Student: The binder covers a mostly helical surface of the sulfur relay protein TusC from Methylomonas koyamae, where leucines, alanines and a tyrosine lie beside an acidic patch.

The target is: MKSFLFVMRRPPHSGVGLAESLDALLTAAAFDQRVAVLWLDDGVLQLLAQQQPESLALKDTSAIFTALELYEVTELYLERESLQERGLVPEDLILPVRLVGRREINALIGGFAVAVPD

The starting nanobody is: QVKLEESGGGLVQAGRSLRLSCAASEHFSSFIFMGWFRQAPGKERESVAVILIRSGATSYADSVKGRFTISRDNAKKTLYLQMNSLKPEDTAVYYCAALARDDLDALSWGQGTQVTVSS

How do they meet?

Tutor: Numbering runs sequentially along each chain, not by an antibody scheme. The binder's CDR1 and CDR2 loops lie against the target helices carrying D23 and Y71, while CDR3 stretches from target D23 to Q50 and I64. Every structure and change in binding we discuss is computed, not measured.

Student: Is the replacement D105Y bad news for binding?

Tutor: No, good news: predicted binding rises. In CDR3, the aspartate touches target A49 and hydrogen-bonds to the backbone of Q50 and Q51. Tyrosine bonds to the Q46 backbone instead and rests against Q46, Q50, I64 and I94. Its ring probably helps by covering the isoleucines while its hydroxyl still finds a partner. This design becomes the current lead.

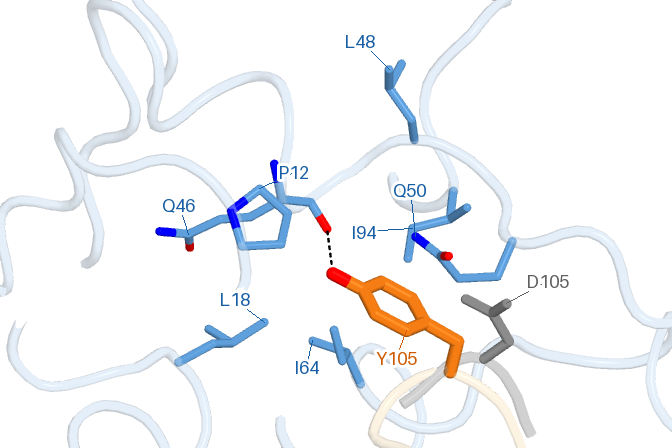
D105Y, with the old side chain gray, the new one orange, and target residues including Q46, Q50, I64 and I94 blue. In every panel, a dashed line is a polar contact in that particular model; the discussion ignores those that don't recur across predictions.

Student: Would you expect L52D to bind less well than the current lead?

Tutor: Yes, far weaker binding is expected. This CDR2 leucine nestles against target L26, T27 and Y71. Aspartate makes a backbone hydrogen bond to Y71 but gives up that packing and brings its negative charge near target D23. Lost nonpolar contact and repulsion likely both matter.

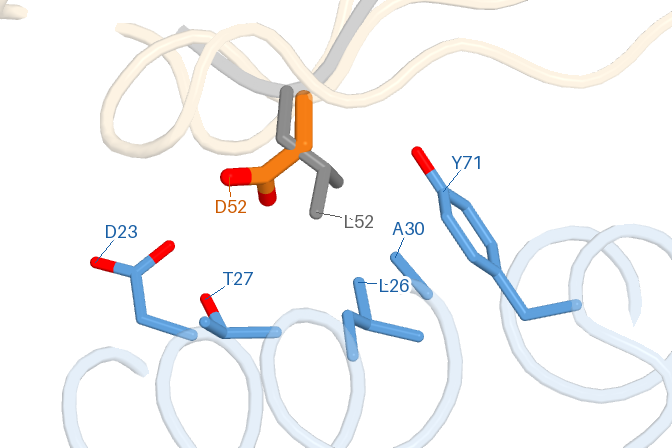
L52D beside target D23, L26, T27 and Y71.

Student: Evaluate I32L/A106S/L107F: better binder, worse or equivalent?

Tutor: Better, by prediction. In CDR1, residue 32 keeps target L22 and trades A19 for D23. In CDR3, residue 106 still only grazes target A63, and phenylalanine at 107 covers A63 and T66 as leucine did, perhaps more fully. Binder S55 also gains a hydrogen bond to target T27, and binder L52 a backbone one to Y71. No replacement can take the credit alone, and all three enter the current lead.

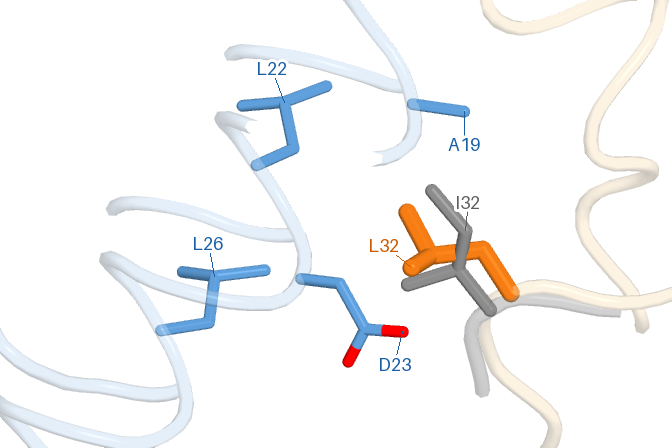
I32L beside target A19, L22, D23 and L26.

Student: With V50I/F107Y, would you call the result stronger or weaker?

Tutor: Weaker, as modelled. Isoleucine at 50 in CDR2 meets target L70 and Y71, like valine. Tyrosine at 107 adds a hydrogen bond to the target's A63 backbone but leaves T66. Binder F33 and S47 lose target L70, and binder D62 nears the like-charged target E72. These modest enlargements may disturb the surrounding fit.

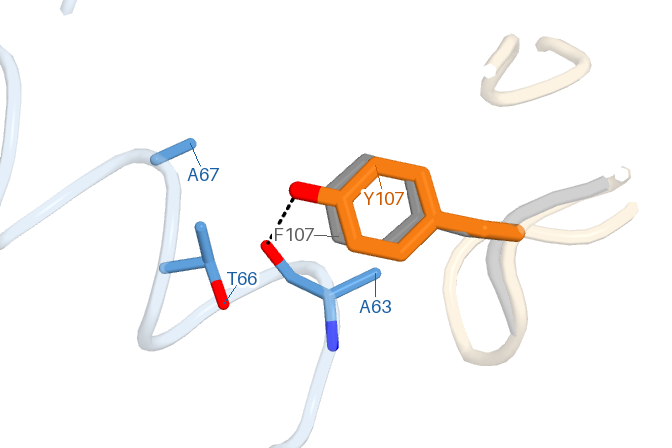
F107Y beside target A63, T66 and A67.

Student: Does R54K/Y105W/F107V bring stronger binding?

Tutor: No, predicted binding weakens greatly. In CDR2, R54 forms salt bridges with target E20 and D23, whereas lysine bridges only to E20. Tryptophan at 105 reaches target P12, H13 and L18 but abandons I94 and the Q46 hydrogen bond. Valine at 107 loses target T66. Any of these could contribute.

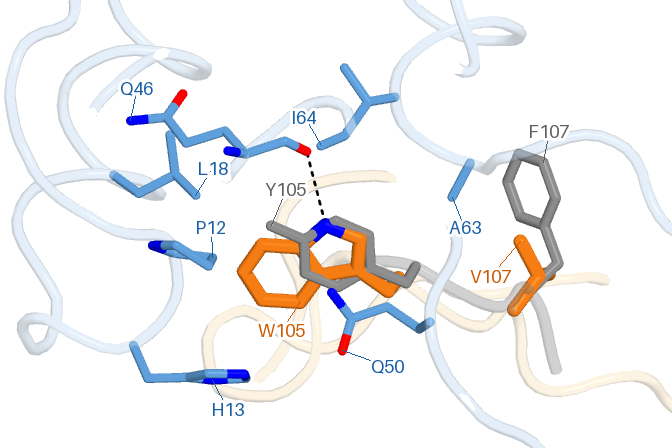
Y105W/F107V with target P12, H13, L18, Q46 and A63.

Student: Could you tell me whether L32I/R101Y/Y105D tends to improve or spoil binding?

Tutor: It is predicted to spoil it. Residue 32 swaps target L22 for A19. In CDR3, tyrosine at 101 offers target D23 a hydrogen bond in place of arginine's salt bridge. Aspartate at 105 retains only target Q50, consistent with the earlier advantage of tyrosine there.

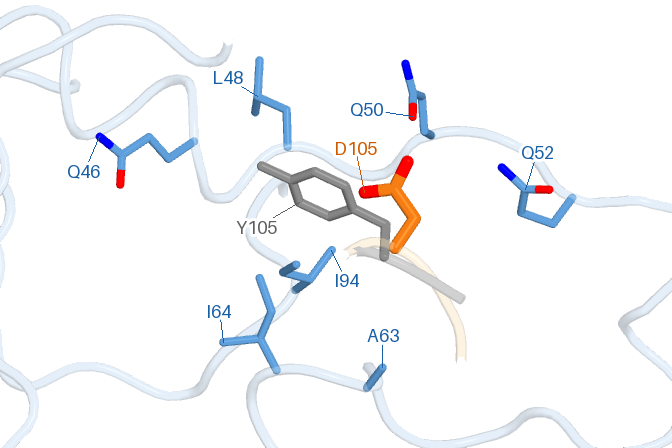
Y105D with target Q46, Q50, I64 and I94.

Student: Frankly, is L104W bad news?

Tutor: Yes, modelled binding suffers. This CDR3 leucine sits against target L18, A19 and I64. Tryptophan exchanges A19 for Q46, and neighbouring binder Y105 loses its contact with I64. The bulky ring seems to compete with the tyrosine for space.

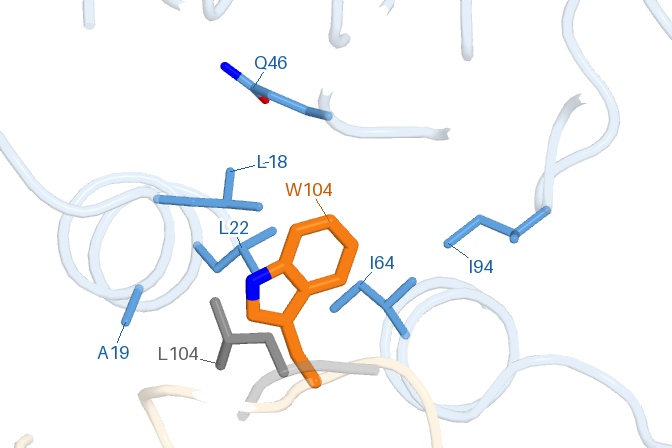
L104W among target L18, A19, Q46 and I64.

Student: Should I anticipate weaker binding from D102Y/Y105D/F107L?

Tutor: Yes, weaker binding is predicted. Neither side chain at 102 in CDR3 settles on the target. Aspartate at 105 again forfeits target Q46, I64 and I94, and leucine at 107 keeps A63 but not T66, so those two replacements are the likelier causes.

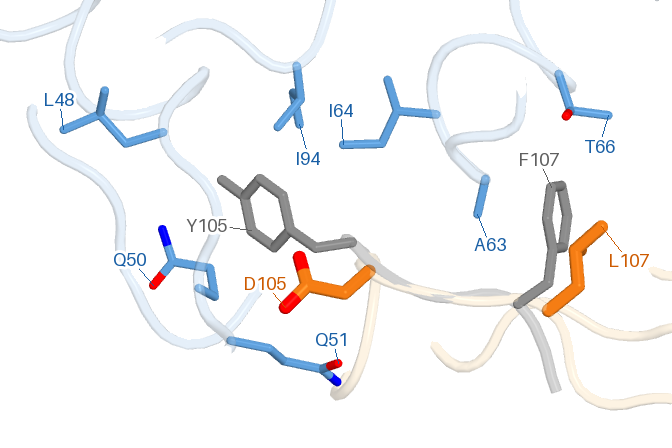
Y105D/F107L with target Q50, A63, I64, T66 and I94.

Student: How does D103S rate: better, worse or equivalent?

Tutor: Equivalent in predicted binding. Neither aspartate nor serine at this CDR3 position holds a lasting contact with the target, which may be why removing the charge matters little. The current lead keeps D103.

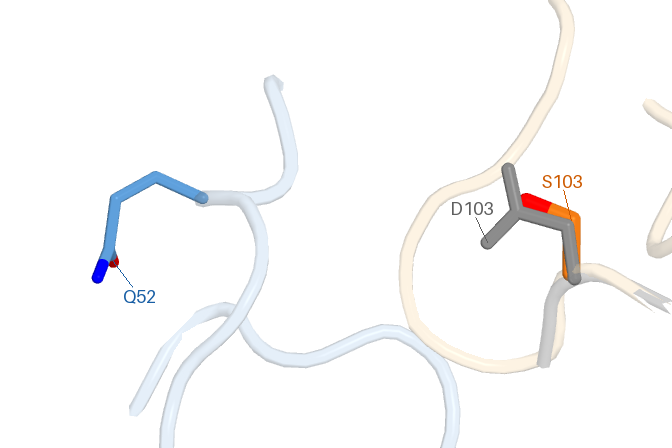
D103S near target Q52.

Student: Would L32I/R101Y/S106A make a stronger or weaker binder?

Tutor: A weaker one, as computed. Residue 32 again moves from target L22 to A19, and residue 101 gives up its D23 salt bridge for a hydrogen bond and packing. Residue 106 stays at the fringe, and binder S55 lets go of target T27. Binder Y105 is retained here, so the charge at 101 may matter, though this design does not isolate it.

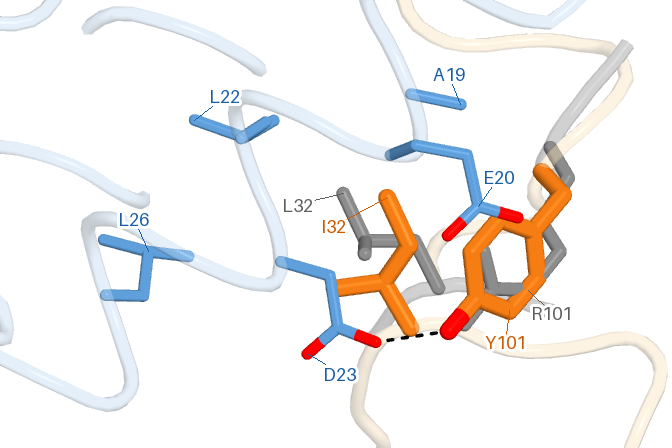
L32I/R101Y with target A19, L22 and D23.

Student: Does L32M/F33L bind more strongly than the current lead?

Tutor: Yes, stronger binding is predicted. Methionine at 32 touches target L22 and D23, just as leucine does. Its CDR1 neighbour F33 lies against target L70 and Y71, whereas leucine only brushes A67 and Y71. The contacts don't explain the gain. Both replacements join the current lead.

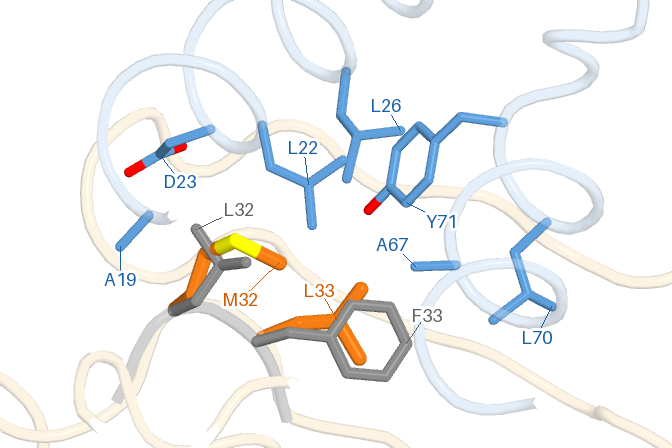
L32M/F33L with target L22, D23, A67, L70 and Y71.

Student: Does M32F/S55H/Y105S tend to help or harm binding?

Tutor: The prediction is harm. Phenylalanine at 32 adds target A19 and L26, but histidine at 55 in CDR2 leaves the T27 hydrogen bond to lean on D23. Serine at 105 merely skims target Q50 and A63, and looks too short to fill the tyrosine's place among L18, I64 and I94.

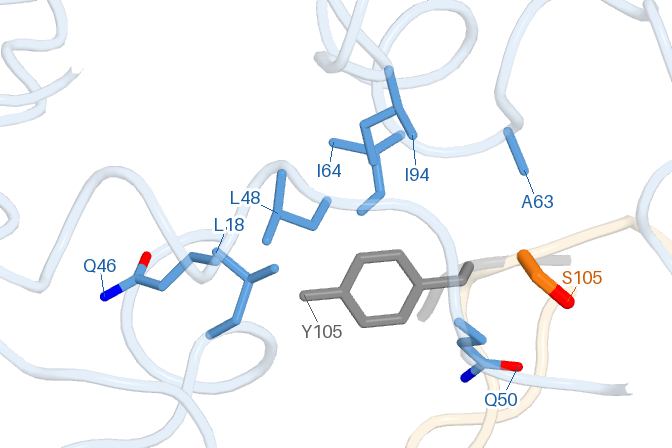
Y105S with target L18, Q46, Q50, I64 and I94.

Student: Is L52N/Y105K/S106H bad news for binding?

Tutor: Yes, predicted binding suffers badly, and the binder shifts on the target. Asparagine at 52 keeps target Y71 but loses L26 and T27. Lysine at 105 leaves the tyrosine's site for a backbone hydrogen bond with target D23, and histidine at 106 finds no stable partner. Putting polar side chains at two packing positions plausibly unseats the binder.

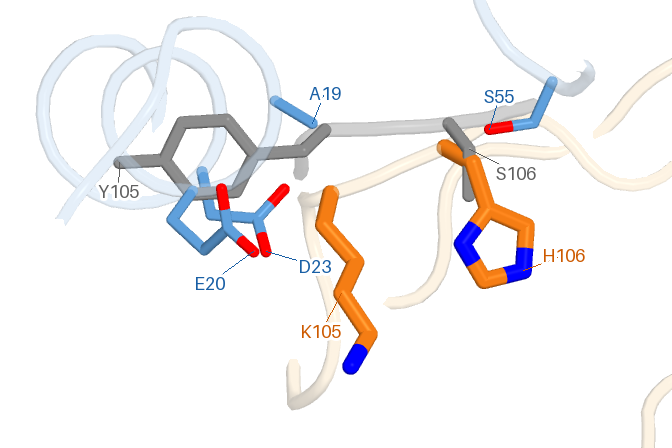
Y105K/S106H, with the old binder laid onto the new pose, near the target's A19, E20, D23 and S55.

Student: Would you anticipate L52K binding less well?

Tutor: Yes, far weaker binding is expected. Leucine contacts target L26, T27 and Y71, but the lysine design cannot be placed reliably, so its contacts are unknown. Since either charge fares poorly here, despite the acidic target D23 nearby, I infer that this spot needs a nonpolar side chain.

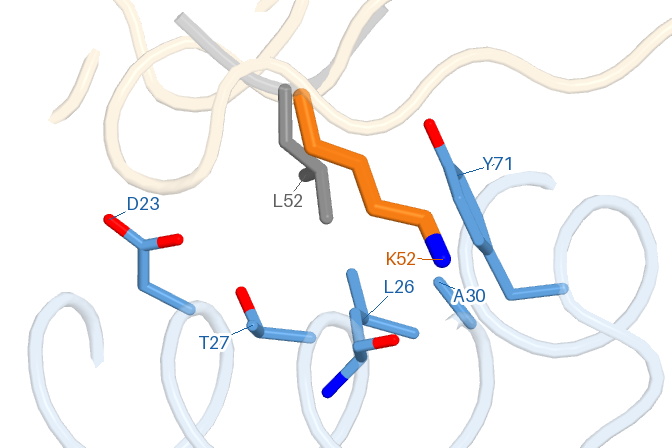
L52K laid onto the earlier design's pose, beside target D23, L26, T27 and Y71.

Student: Evaluate S59L/F107L: better, worse or equivalent?

Tutor: Worse, as modelled. Leucine at 59 in CDR2 still touches target Y71 but cannot make serine's hydrogen bond to the L70 backbone. Binder S55 and A57 also lose their bonds to target T27 and Y71. Leucine at 107 keeps both A63 and T66 this time, so the CDR2 losses may contribute alongside the missing ring.

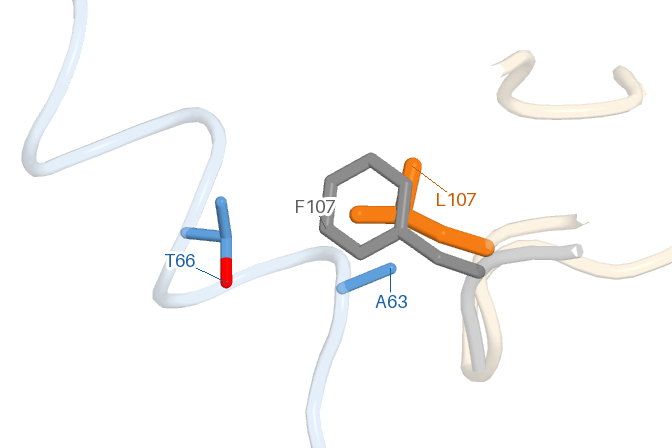
F107L beside target A63 and T66.

Student: If S55N/R101K/D103E were made, would binding be stronger or weaker?

Tutor: Weaker, by prediction. Asparagine at 55 keeps the hydrogen bond to target T27 without serine's packing. Lysine at 101 loses the D23 salt bridge and hardly reaches A19, while binder R54 switches from target E20 to D23. Residue 103 loses its faint contact with target Q52. Positive charge alone may not substitute for arginine's reach and shape.

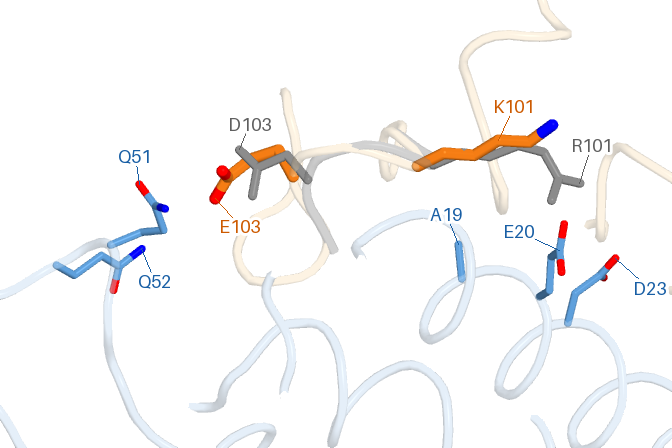
R101K/D103E with target A19, E20, D23 and Q52.

Student: Does S55N/S106A strengthen binding?

Tutor: No, computed binding weakens. Asparagine again bonds to target T27 but loses the close fit against it. Alanine at 106 grazes target Q52 and A63, as serine does. The lost packing is a plausible cause, although new contacts appear elsewhere and the two replacements are not separated.

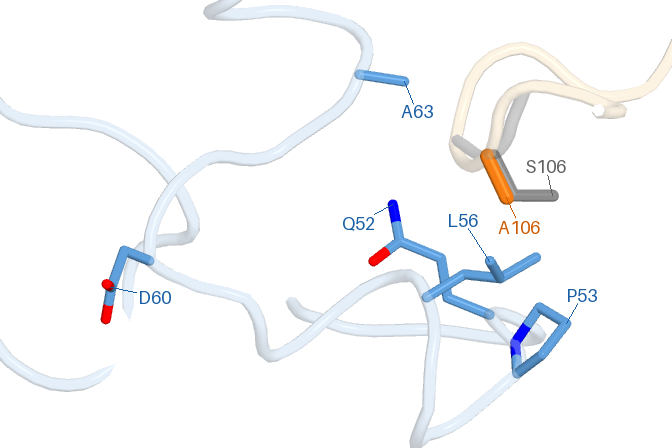
S106A near target Q52 and A63.

Student: Which design comes out best overall?

Tutor: The current lead, carrying I32M/F33L/D105Y/A106S/L107F. It is predicted to bind far better than the starting nanobody, and its interface is modelled with confidence.

Its sequence is: QVKLEESGGGLVQAGRSLRLSCAASEHFSSFMLMGWFRQAPGKERESVAVILIRSGATSYADSVKGRFTISRDNAKKTLYLQMNSLKPEDTAVYYCAALARDDLYSFSWGQGTQVTVSS

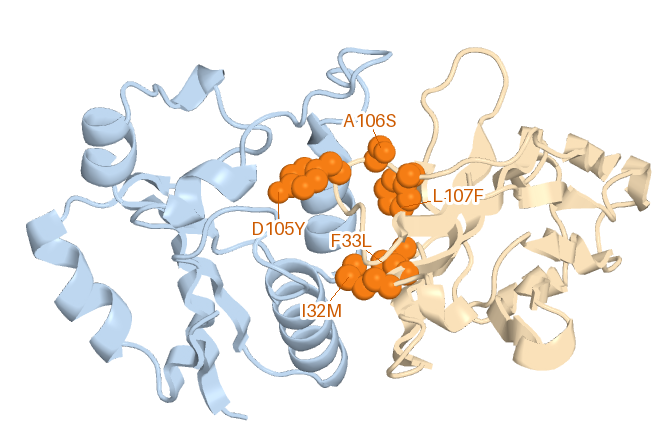
The final complex, with the target pale blue, the binder pale orange, and side chains that differ from the start as orange spheres.

Student: So what does this target want from a binder?

Tutor: The clearest predictions come from single replacements. They favor tyrosine at 105, covering target I64 and I94 while bonding to the Q46 backbone, leucine at 52 against target L26, T27 and Y71, and leucine over tryptophan at 104.

Combined replacements give softer guidance. They favor binder M32 with L33, F107 over target A63 and T66, and arginines at 54 and 101 facing target E20 and D23. Small serines at 55 and 59 appear to suit target T27 and the L70 backbone.

The predictions argue against charge at 52, extra bulk at 104, and trading Y105 for a short, charged or larger side chain. Overall, they favor well-sized nonpolar packing, bordered by hydrogen bonds, with arginine at the acidic patch.